# Reshaping a minibinder against an RNase H domain

The target was an RNase H type-1 domain-containing protein from Planctomycetota, and the binder was a 71-residue minibinder.

Target sequence: MSDKAGKDVSTINKRFDFLIVNVDGASKGNPGEAGIGVAVFDKDLNVLQESCEYIGVATNNIAEYKALILGVKLAIKFNAKNTLFKSDSELLVKQVMGEYRVKNPQLMCLFTEAQSLLGKLPEWVIKHVPREENREADLLANKGVEMSAGNR

Starting design: MLERVKRRFERTKRLAARVAGDERIRRRVSMLEDLVEAVAESAPRGTHPRLLRTIDRLRAEVEAEIRRLLQ

The starting design laid its second and third helices across the target's strands and neighbouring loops. Binder residues M31, L35, A38, L51 and L58 covered a hydrophobic patch formed by target F18, I20, L84 and V125. Around it, binder R28, D34, E37, R57 and E61 made salt bridges with target D44, K86, K127, D17 and K43, respectively.

All structures and outcomes here were computed, with each predicted interface assessed in place of an experiment. Each design was made from the current lead, meaning the best design up to that point, and compared with it.

## 1. D34->N

Binder D34, in helix 2, lay against target K86 and K127, forming a salt bridge with K86 but sitting near the like-charged E133. The D34->N variant was predicted to bind about as well as the current lead, and was not kept.

The asparagine still touched both lysines, and binder E41 gained a salt bridge to target K127. Removing the charge probably gave up an attraction and a repulsion of similar worth.

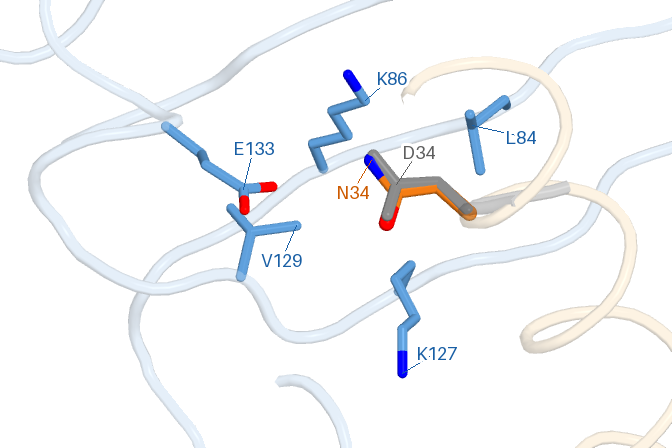
D34->N near target K86, K127 and E133, with the old side chain gray, the new one orange and target residues blue. Dashes in these pictures mark polar contacts in a single prediction; the text counts only contacts that most of the models share.

## 2. L51->A

Binder L51, in helix 3, rested on target N82, E123 and V125. Following L51->A, the target was predicted to be bound less well, so leucine stayed.

Alanine touched E123 and made a backbone hydrogen bond to N82, but no longer reached V125. The larger side chain was probably needed to fill this space.

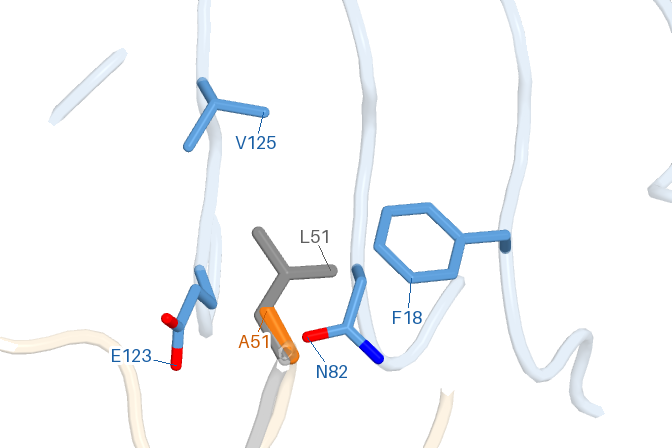
L51->A with target F18, N82, E123 and V125.

## 3. R27->M/R45->I

In binder helix 2, R27 touched target L45, and R45 lay against target W124. With R27->M/R45->I in place, the binder underperformed the current lead in the prediction, and the pair was dropped.

M27 kept the L45 contact, while I45 met target M97 instead of W124. Losing the tryptophan contact may have mattered, but neither replacement was tested alone.

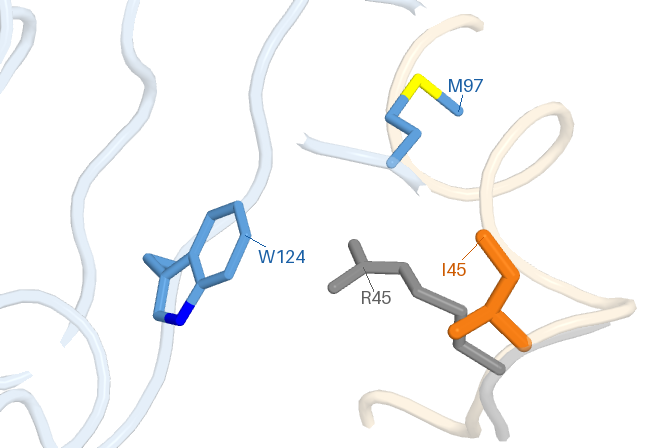
R45->I with target M97 and W124.

## 4. S30->H

Binder S30, in helix 2, had no steady contact with the target. The S30->H variant's predicted binding surpassed that of the current lead, and it took over that role.

Histidine reached target E133 and hydrogen-bonded to it, and binder E41 formed a salt bridge with target K127. Either might have helped, although that bridge had also appeared in design 1 without a net gain.

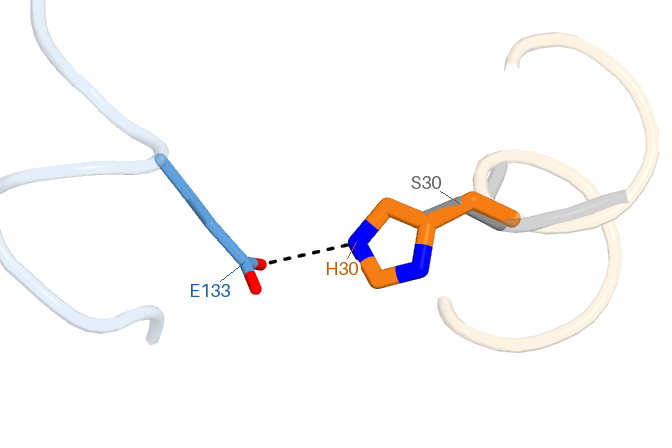
S30->H with target E133.

## 5. L35->M

Binder L35, in helix 2, sat on target F18 and L84. Were L35->M adopted, the target was expected to be held more weakly, so it was set aside.

Methionine touched F18 and I20 but left L84, and binder M31 lost its hold on F18. Both side chains are hydrophobic, which suggests that leucine's branched shape fitted better.

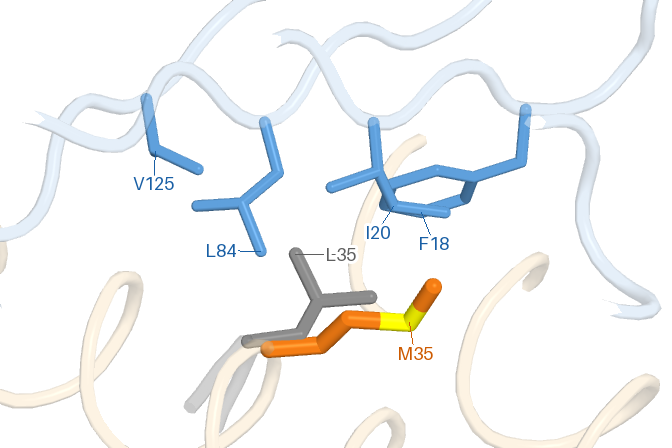
L35->M with target F18, I20, L84 and V125.

## 6. S42->E

Binder S42, in helix 2, only grazed target M97 and V125. The S42->E variant was predicted to be a weaker binder than the current lead, and was discarded.

Glutamate made no firmer contact, and the bridge from binder E41 to target K127 disappeared. A charge without a partner may have been unwelcome beside these nonpolar residues.

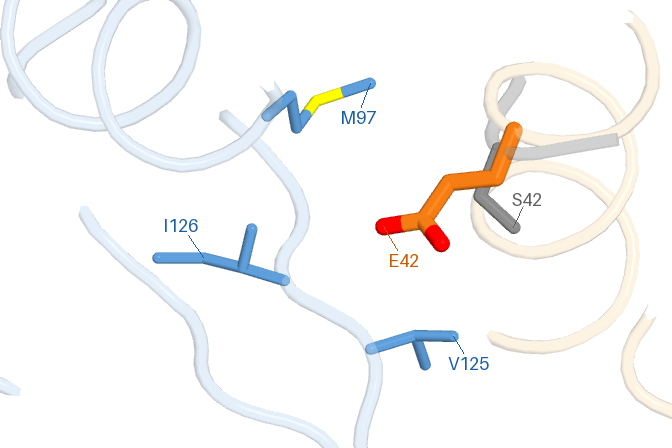
S42->E with target M97, V125 and I126.

## 7. E37->R

Binder E37, in helix 2, lay along target K127 and formed a salt bridge with it. Following E37->R, modelled binding was worse, and glutamate was retained.

Arginine still touched K127, but the bridge was gone, as was the one from binder E41. Binder H48 and L51 also stopped resting on target E123. The likely cause was a positive charge placed where the target lysine favored a negative one.

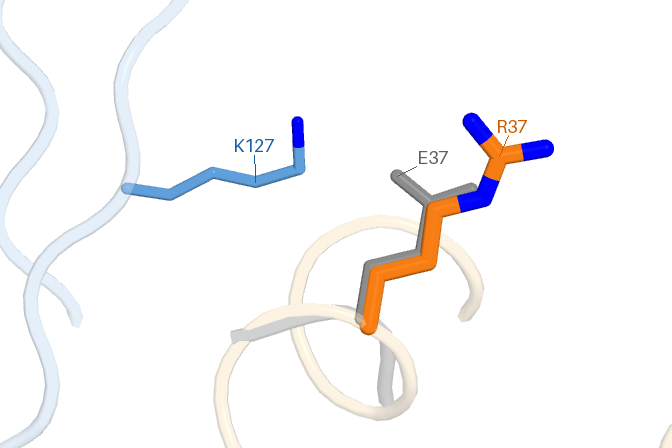
E37->R with target K127.

## 8. E61->L

Binder E61, in helix 3, formed a salt bridge with target K43. With E61->L in place, the binder fell short of the current lead in predicted binding and went no further.

Leucine found no lasting contact, and binder M31 and E41 lost their links to target F18 and K127, respectively. A useful charge pair seemed to have been surrendered for nothing in return.

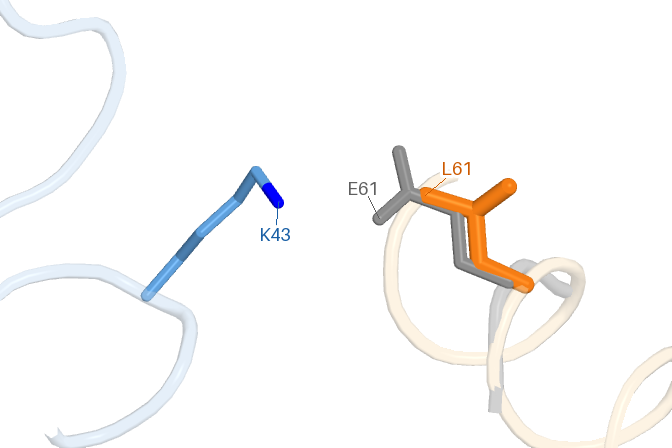
E61->L with target K43.

## 9. T54->N/L58->R

In binder helix 3, T54 hydrogen-bonded to target N82, and L58 leaned on target F18 and K43. The T54->N/L58->R variant's predicted binding paralleled that of the current lead, which stayed in place.

N54 kept the hydrogen bond and reached F18. R58 preserved leucine's contacts and added a salt bridge to target D44, but brought its charge close to K43. Gains and costs may have cancelled, though the replacements could not be judged separately.

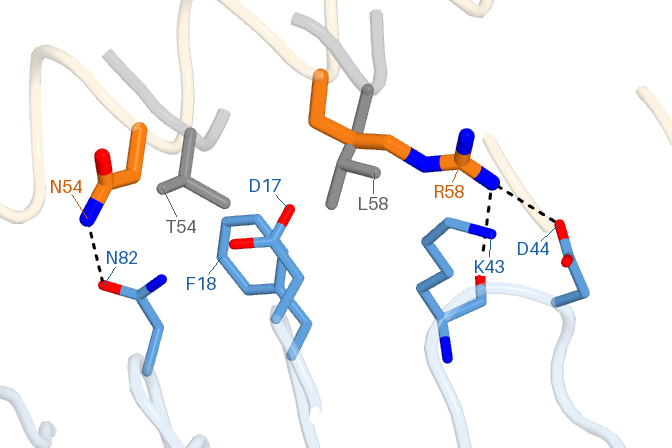
T54->N/L58->R with target D17, F18, K43, D44 and N82.

## 10. T54->V

Binder T54, with its hydrogen bond to target N82, was next changed alone. Were T54->V adopted, the target was expected to be held more tightly, and this design became the current lead.

Valine has nearly threonine's shape, with a methyl in place of the hydroxyl. It gave up the hydrogen bond and settled against target F18 and N82, while binder A38 gained contact with target K127. Nonpolar contact with the aromatic ring was apparently worth more than the lost bond.

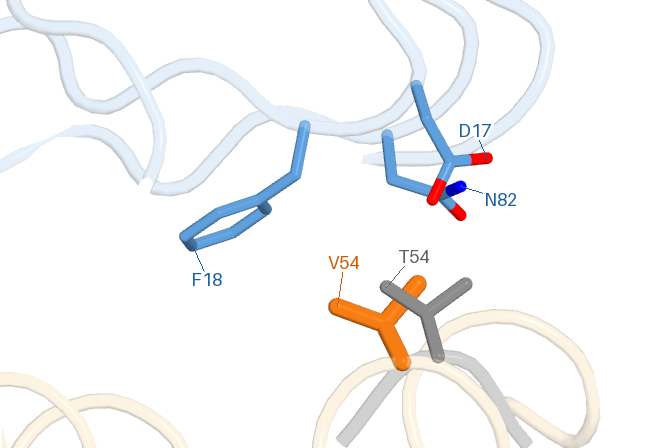
T54->V with target D17, F18 and N82.

## 11. E37->P/L58->P

Binder E37 paired with target K127, and binder L58 covered target F18 and K43. The E37->P/L58->P variant was predicted to be a far weaker binder, and was rejected.

No reliable bound arrangement emerged. Proline lacks the backbone NH used in helical hydrogen bonding, so these replacements probably distorted both interface helices, besides removing their side-chain contacts.

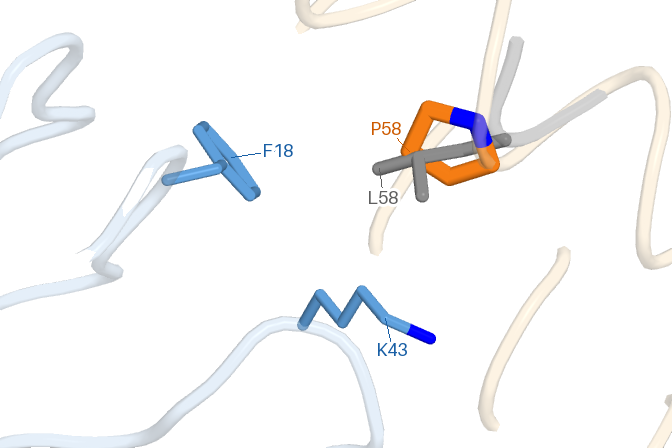
L58->P, laid onto the earlier design's pose, with target F18 and K43.

## 12. L51->N

In the current lead, binder L51 touched target F18, N82, E123 and V125. Following L51->N, the target was predicted to be bound far less well, and leucine was kept.

Asparagine hydrogen-bonded to E123 but left the other residues, and binder H48 lost contact with V125. Together with the alanine result, this suggested that the site needed hydrophobic bulk, for which a hydrogen bond was a poor substitute.

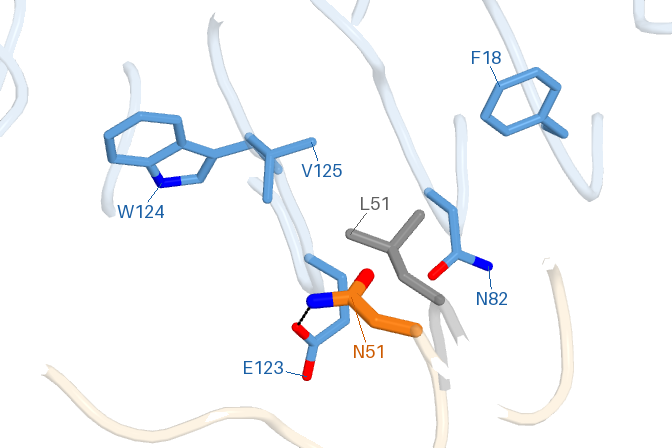
L51->N with target F18, N82, E123, W124 and V125.

## 13. H48->F/R50->S

Binder H48, in the loop before helix 3, hydrogen-bonded to target E123 and touched E123 and V125. Binder R50, in helix 3, also lay against E123. With H48->F/R50->S in place, the binder outperformed the current lead in the prediction and replaced it.

F48 rested on V125, while S50 hydrogen-bonded to target N82 and made a backbone hydrogen bond to E123. Binder L51 gained backbone hydrogen bonds to N82 and E123 and reached target W124. The start of helix 3 may have seated more closely against the strands, but the credit belonged to the pair.

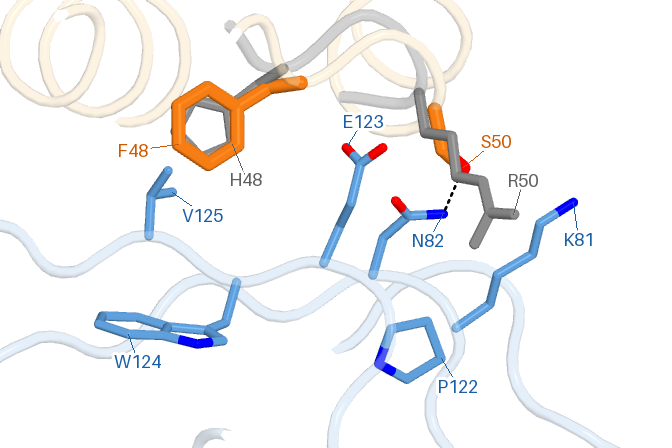
H48->F/R50->S with target K81, N82, E123, W124 and V125.

## 14. E41->I/V54->A

Binder E41, in helix 2, formed a salt bridge with target K127, and binder V54 sat on target F18 and N82. The E41->I/V54->A variant's predicted binding trailed that of the current lead, so it was not carried forward.

I41 touched target M97, and binder D34 took up a bridge to K127. A54 lost F18 and merely brushed target D17 and N82. Thinner coverage of F18 would fit design 10, although the E41 replacement may also have contributed.

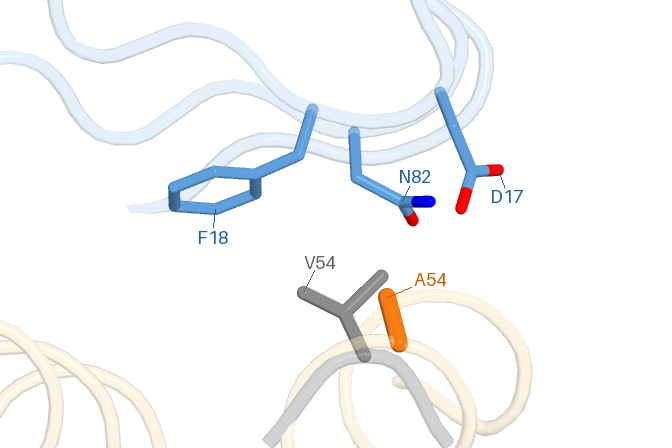
V54->A with target D17, F18 and N82.

## 15. L35->Q/L51->V

Binder L35 covered target F18 and L84, while binder L51 touched target F18, N82, E123, W124 and V125. Were L35->Q/L51->V adopted, the target was expected to be held far more weakly, and both leucines stayed.

The variant could not be placed on the target with confidence. A polar group at one central position and a shorter side chain at the other plausibly undermined the hydrophobic core of the interface.

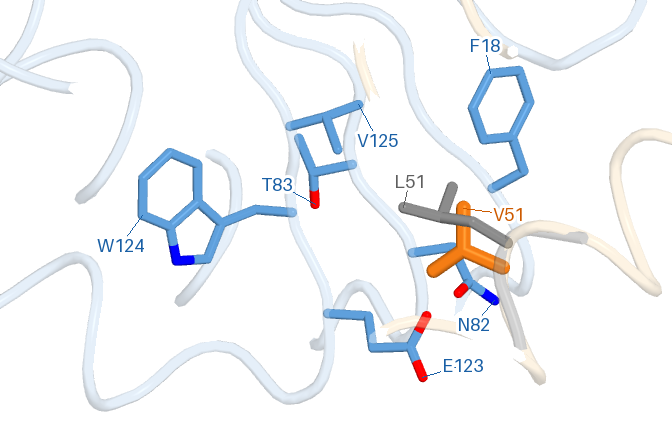
L51->V, laid onto the earlier design's pose, with target F18, N82, E123, W124 and V125.

## 16. L35->N/E37->N

In binder helix 2, L35 met target F18 and L84, and E37 paired with target K127. The L35->N/E37->N variant was predicted to bind far more weakly than the current lead, and was dropped.

Its position on the target was too uncertain to yield contacts. Asparagine offers neither leucine's nonpolar surface nor glutamate's charge, and it favors helices less than either, so several costs may have combined.

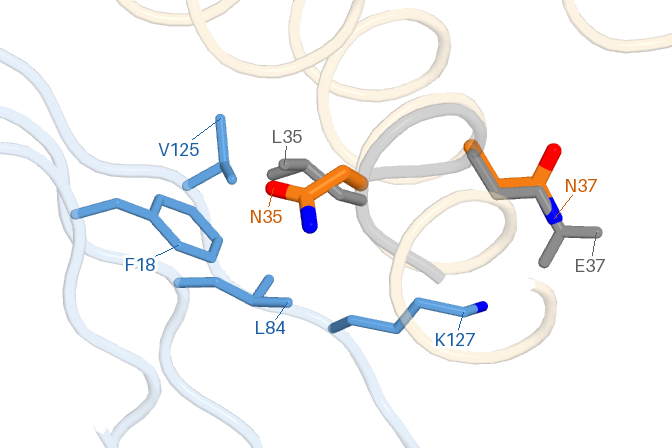
L35->N/E37->N with target F18, L84, V125 and K127.

## 17. H30->A

Binder H30, introduced in design 4, touched and hydrogen-bonded to target E133. Following H30->A, the target was predicted to be bound about equally well, and the current lead was retained.

Alanine made no steady contact, so the E133 bond appeared dispensable, at least in this background. The contacts alone therefore did not fully explain histidine's earlier advantage over serine.

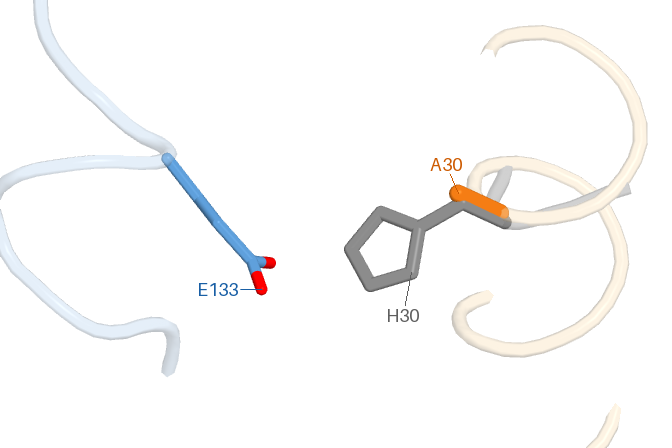
H30->A with target E133.

## The resulting binder and what the target favors

The best design overall was design 13, carrying S30->H/H48->F/R50->S/T54->V. Its interface was modelled with confidence, and it was predicted to bind far better than the starting design.

Final design: MLERVKRRFERTKRLAARVAGDERIRRRVHMLEDLVEAVAESAPRGTFPSLLRVIDRLRAEVEAEIRRLLQ

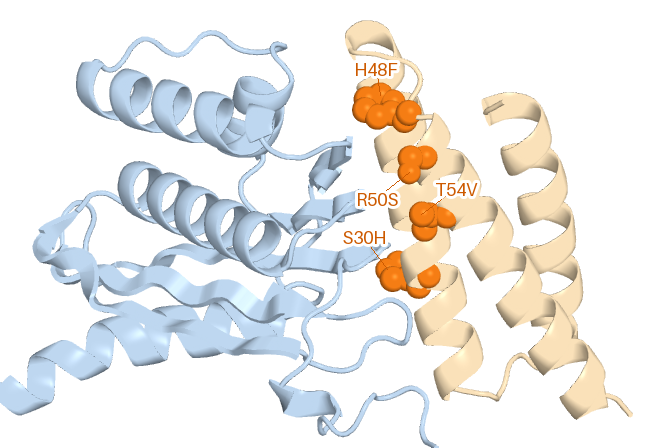
The final complex, with the target pale blue, the binder pale orange and the side chains that differ from the start shown as orange spheres.

The predictions favored close hydrophobic coverage of target F18, L84 and V125. Leucine was preferred at binder positions 35 and 51, and valine at 54, with M31 and L58 completing the cover over F18. Nearby, they favored F48 and S50 as a pair, with the start of helix 3 hydrogen-bonded to target N82 and E123.

At the rim, they favored glutamate at binder positions 37 and 61, facing target K127 and K43, and keeping R27 and R45 over their joint hydrophobic replacement. Position 34 tolerated asparagine, and position 30 accepted histidine or alanine.

They disfavored smaller or polar residues at the central leucines, methionine at 35, a positive charge at 37, glutamate at 42 and prolines within the interface helices.